Interviewer: The target is the Bacillota UPF0122 protein GX019_08765: MLNRGIVMEDTLRKNLIYDFYGPLLTERQRDIYQMYYAQDMSLGEIAEQLEISRQAVYDMIKRSAAILEDYESKLGLLSKFQRQQAYLDQIEEHLDRLQKQAAAGRSDGQLEIMGEIQQLINKIRAEA

The starting design is a 64-residue minibinder: SDSERLARLKAKARAEADGATDTELFQFFAQLLDMMANGKLTWQDQAEAFEVSIFLIRKIKANQ

Where do they meet?

Designer: Binder helices 2 and 3 cover a hydrophobic patch on the target's helices, including L88, L95, M114, I117 and I121, bordered by D89, E92 and R125. Residues numbered above 64 here are the target's; the rest are the binder's. All structures and outcomes are predicted rather than measured, and real binding may differ.

Interviewer: How does the first round, W43F+F50M+I54H, fare?

Designer: W43 starts against G105, F50 against L98, Q99, A102 and Q110, and I54 against L95. The variant ranks about level, so the baseline stays. H54 hydrogen-bonds to D96 and Q99, but M50 covers less and R58 loses its E92 salt bridge, perhaps cancelling the gain.

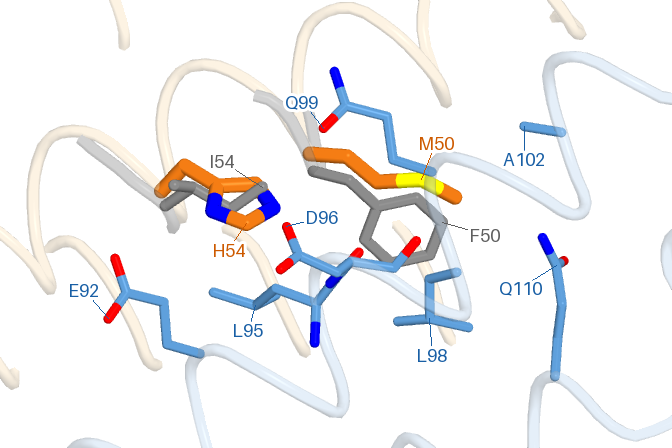
F50M and I54H near D96, L98 and Q99, with old side chains gray, new ones orange and target residues blue. Only one of the repeated predictions is pictured each time, with dashes for its possible hydrogen bonds; the text goes by what most predictions agree on, which may be fewer bonds.

Interviewer: What about A30E+W43T?

Designer: A30 grazes R125, and W43 rests on G105. The pair outperforms in silico and becomes the baseline. E30 forms a salt bridge with R125, hydrogen-bonds to Q118 and lies against I121. T43 has no steady contact, so glutamate's reach and charge are the likelier explanation.

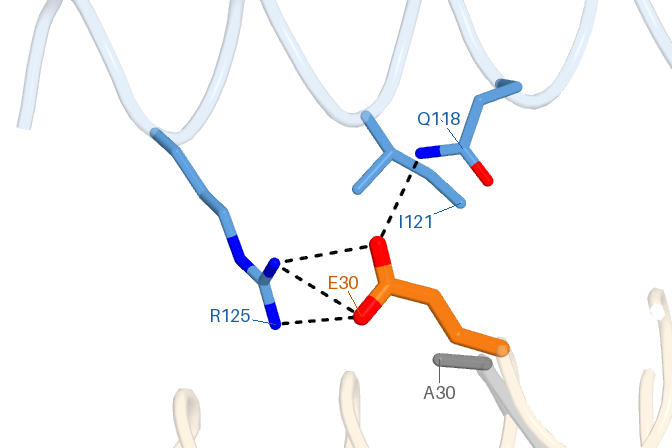
A30E beside Q118, I121 and R125.

Interviewer: And T23E+L33Y?

Designer: T23 has no stable partner, while L33 touches I117. The modelled interface improves, and both edits carry forward. E23 pairs with R125; Y33 spans M114, I117, Q118 and I121 and hydrogen-bonds to the M114 backbone. Either charge pairing or broader packing could be responsible.

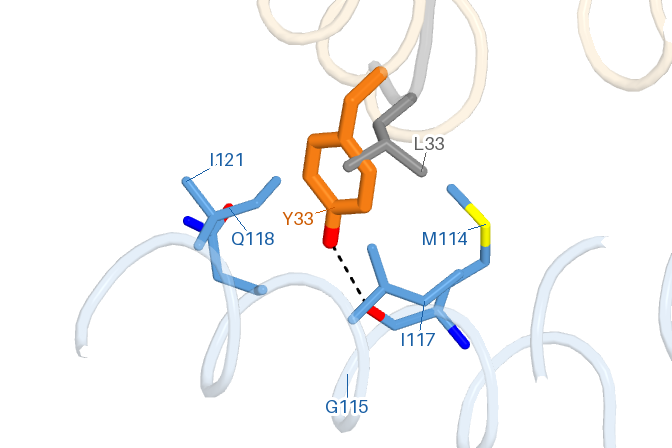
L33Y among M114, I117, Q118 and I121.

Interviewer: What does M36V+F50V do?

Designer: M36 skims M114, and F50 covers L98, Q99 and A102. The result is a tie, leaving the baseline in place. V36 settles against M114 while the shorter V50 loses A102, plausibly an even trade.

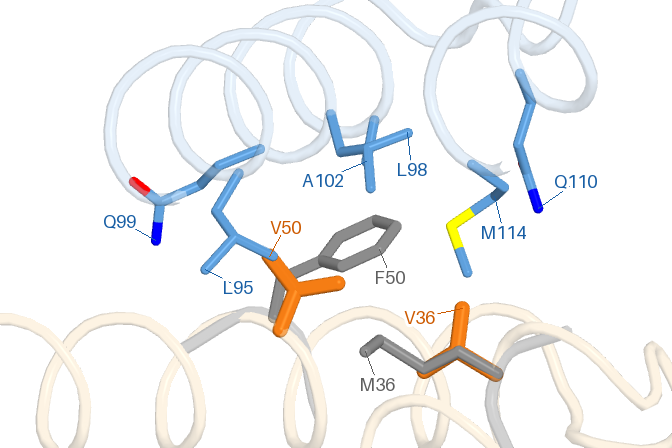
F50V and M36V with L98, Q99, A102 and M114.

Interviewer: How about Y33L+Q64R?

Designer: Y33 holds its backbone bond and broad packing; Q64 hydrogen-bonds to Q85. This variant underperforms in silico and is dropped. R64 lies against F81 and Q85, and L33 keeps only I117. Losing hydrogen bonds at both positions may contribute.

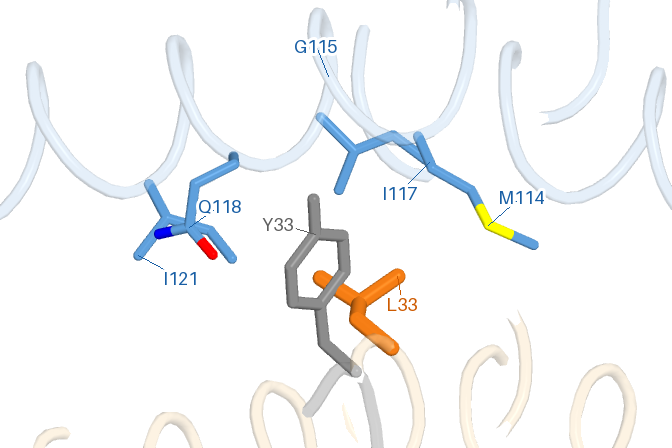
Y33L beside M114, I117 and I121.

Interviewer: And F29V+F50Y?

Designer: F29 contacts I91, L95 and I121, and F50 sits on L98, Q99 and A102. Little changes overall, so neither edit is kept. Y50's hydroxyl bonds to Q110, possibly offsetting the smaller V29, which hardly reaches I121.

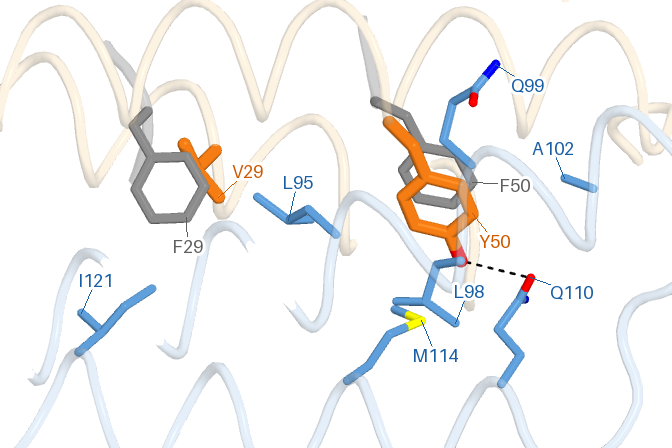
F50Y and F29V with L95, Q110 and I121.

Interviewer: What happens with Y33N+I54H?

Designer: Y33 stretches from M114 to I121, and I54 meets L95 and Q99. The modelled interface deteriorates sharply, and the baseline stands. N33 retains only M114; H54 bonds to the E92 backbone, while R58 loses its D96 salt bridge. Since H54 also appears in a neutral round, I suspect the small, polar asparagine on a hydrophobic surface, though it isn't isolated.

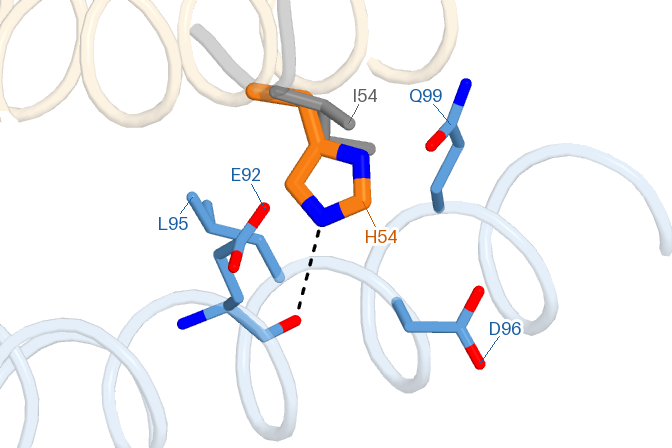
I54H near E92, L95, D96 and Q99.

Interviewer: And Y33L together with F50Y?

Designer: Y33 again bonds to M114's backbone, and F50 covers L98, Q99 and A102. This combination roughly matches the baseline without replacing it. L33 makes only glancing contacts, but Y50 adds M114 and a hydrogen bond to Q110, which may compensate.

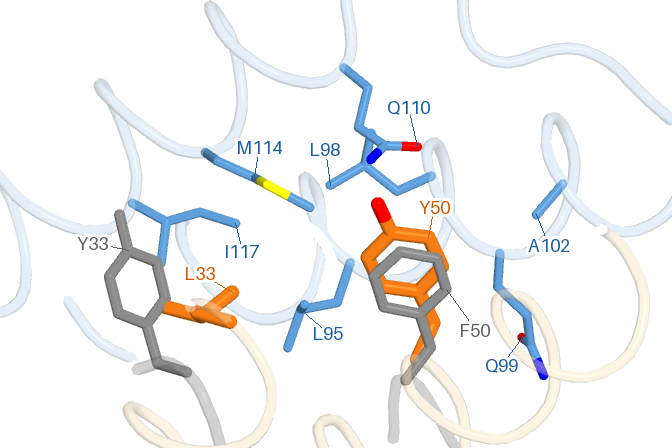
F50Y and Y33L with Q110, M114 and I117.

Interviewer: Where does E51H+K61H land?

Designer: E51 only brushes Q99, whereas K61 lies on L88 and forms salt bridges with D89 and E92. The pair underperforms in silico and is set aside. H51 stays marginal, and H61 keeps just L88. Histidine, shorter and mostly uncharged, probably serves those acids poorly.

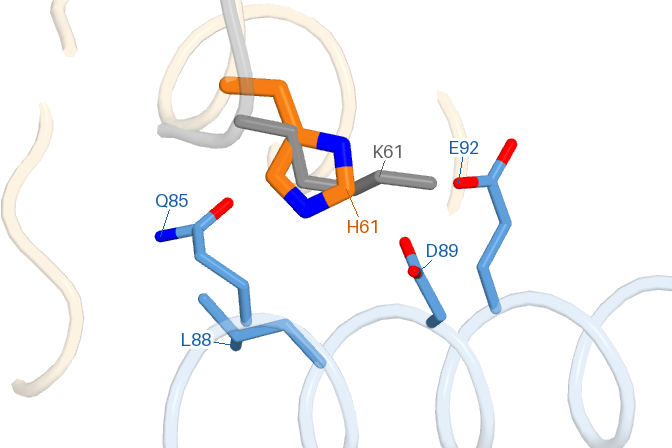
K61H beside L88, D89 and E92.

Interviewer: What of F26L+I54L+K61Y?

Designer: F26 touches I121, I124 and R125, I54 touches L95 and Q99, and K61 pairs with D89 and E92. Here the modelled interface deteriorates, so nothing carries forward. The binder shifts, L26 trades I124 for Q118, L54 trades Q99 for E92, and Y61 meets L88 and I124 without salt bridges. Lost charge may matter again, but the movement blurs the cause.

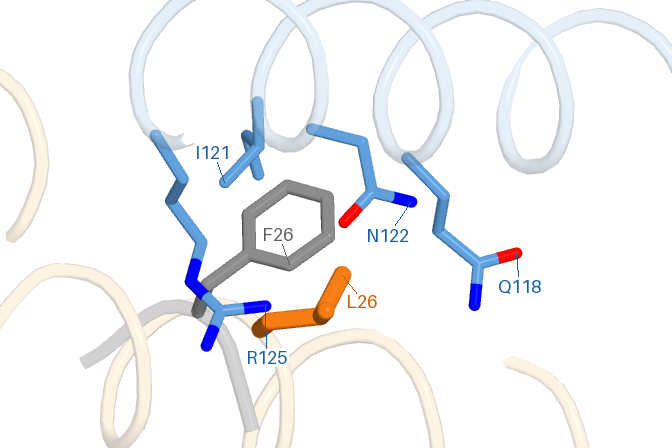
F26L near Q118, I121 and R125, with the old binder overlaid on the new pose.

Interviewer: And F29I+Y33L+M36V?

Designer: F29 sits against I91, L95 and I121, Y33 bonds to M114's backbone, and M36 scarcely reaches M114. Together the edits outperform in silico, giving a new baseline. I29 only grazes I121, while L33 meets M114 and I117, and V36 meets M114. Elsewhere F26 gains L88 and E30 bonds to Q118. Smaller side chains may let helix 2 seat differently; Y33L's mixed results suggest that its neighbours matter.

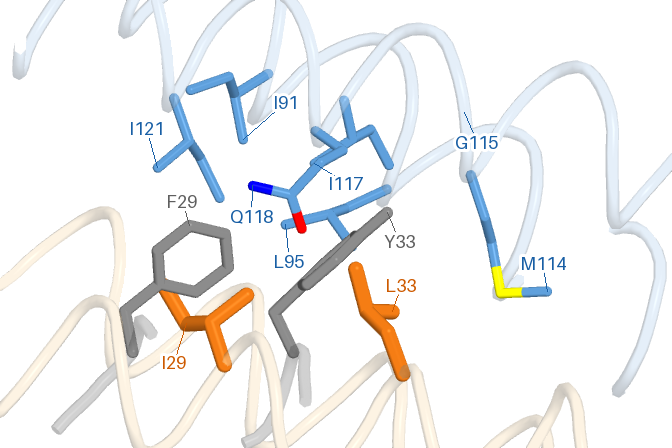
Y33L and F29I with I91, L95, M114, I117 and I121.

Interviewer: How does E23Y+A47E+F50Y compare?

Designer: E23 pairs with R125, A47 touches A102 and A103, and F50 now spans L98, Q99, A102, Q110 and M114. It comes out even, and the baseline holds. Y23 rests against R125, E47 keeps alanine's partners, and Y50 hydrogen-bonds to Q110, perhaps balancing the lost salt bridge.

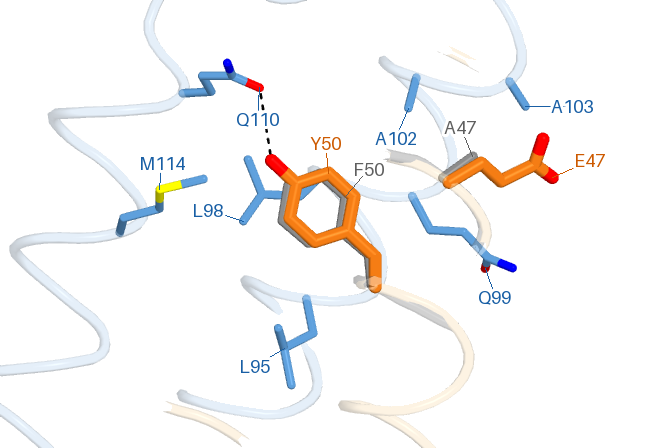
F50Y and A47E near A102, A103 and Q110.

Interviewer: What about E23S+E51K?

Designer: E23 has its R125 salt bridge, and E51 skims Q99. The ranking hardly moves, so neither is adopted. S23 just brushes R125, and K51 remains peripheral. E30 also pairs with R125, which may make E23 dispensable.

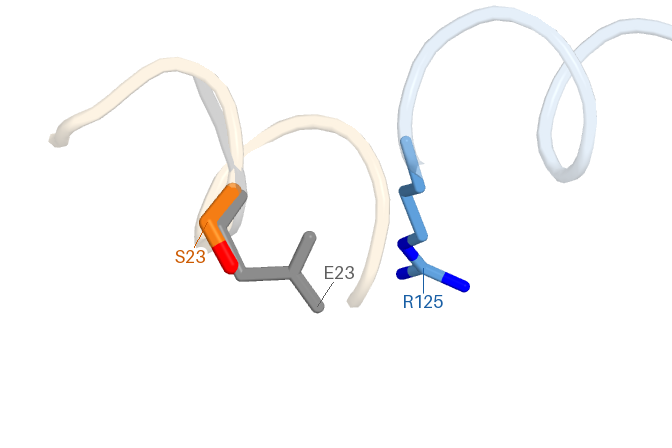
E23S beside R125.

Interviewer: And F26D+A37P?

Designer: F26 nestles among L88, I121 and I124; A37 lightly touches L111 and M114. The variant underperforms in silico by a wide margin and is discarded. D26 pairs with R125 as E23 loses that bridge, and P37 presses on L111 and M114. Replacing hydrophobic packing with a charge and putting proline in a helix could each be costly.

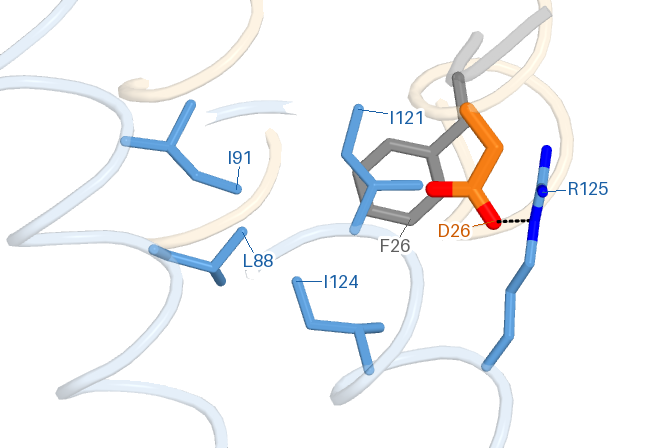
F26D with L88, I121, I124 and R125.

Interviewer: What comes of T43V+F50W?

Designer: T43 now touches A102 and G105, and F50 reaches from L98 to M114. There is no clear difference, so the baseline remains. V43 keeps threonine's partners, while W50 gains L95 but loses A102 and Q110, suggesting an accommodating patch.

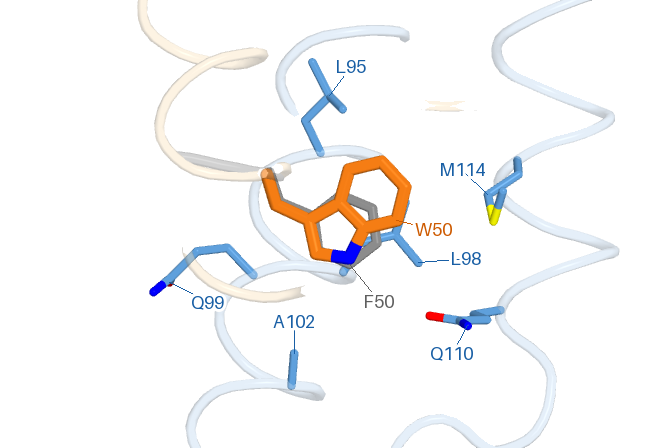
F50W among L95, L98, Q99 and M114.

Interviewer: And E23M+I60V?

Designer: E23 pairs with R125, and I60 leans on L88. This ranks alongside the baseline and isn't kept. M23 lies against R125 and V60 still reaches L88, so the same surface seems to stay covered.

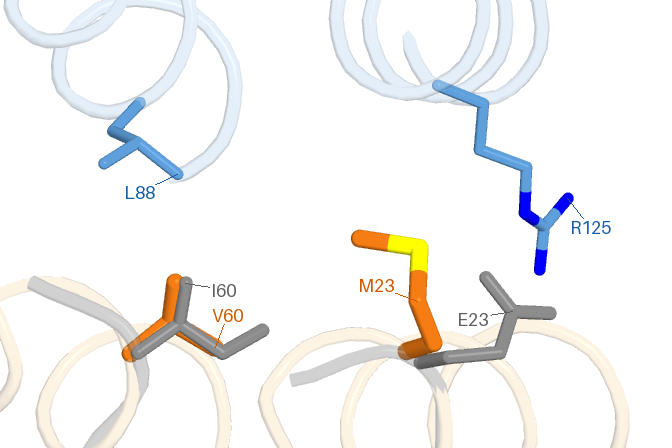
I60V and E23M with L88 and R125.

Interviewer: Which design ranks best overall?

Designer: The one carrying T23E+F29I+A30E+M36V+W43T, with leucine back at 33. It far outperforms the start in silico, and its interface is predicted with confidence: SDSERLARLKAKARAEADGATDEELFQFIEQLLDMVANGKLTTQDQAEAFEVSIFLIRKIKANQ

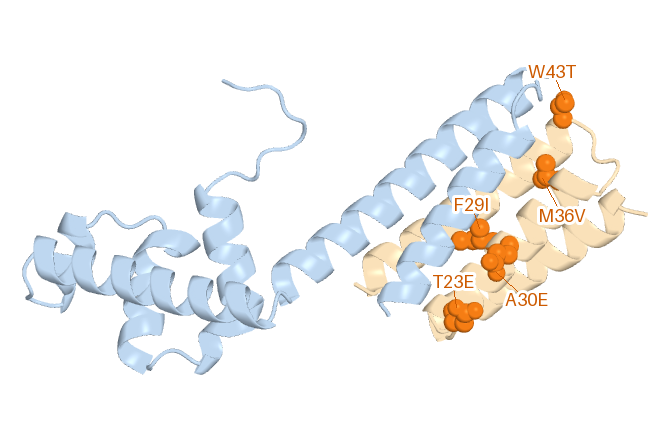
The final complex, with the target pale blue, the binder pale orange and side chains that differ from the start as orange spheres.

Interviewer: So what does this target want from a binder?

Designer: The edits come in groups, so individual preferences are inferences. On helix 2, the predictions favor phenylalanine at 26 against L88, I121 and I124, glutamate at 30 for Q118 and R125, and aliphatic side chains together at 29, 33 and 36. On helix 3, they favor lysine at 61 facing D89 and E92, with hydrophobic residues at 54, 57 and 60 along the L88 to L95 stretch. Position 50 accepts varied hydrophobic or aromatic side chains against L98 and Q99, and 23 is permissive. They argue against losing the positive charge at 61, placing small polar or charged residues at 26 or 33, and putting proline into helix 2.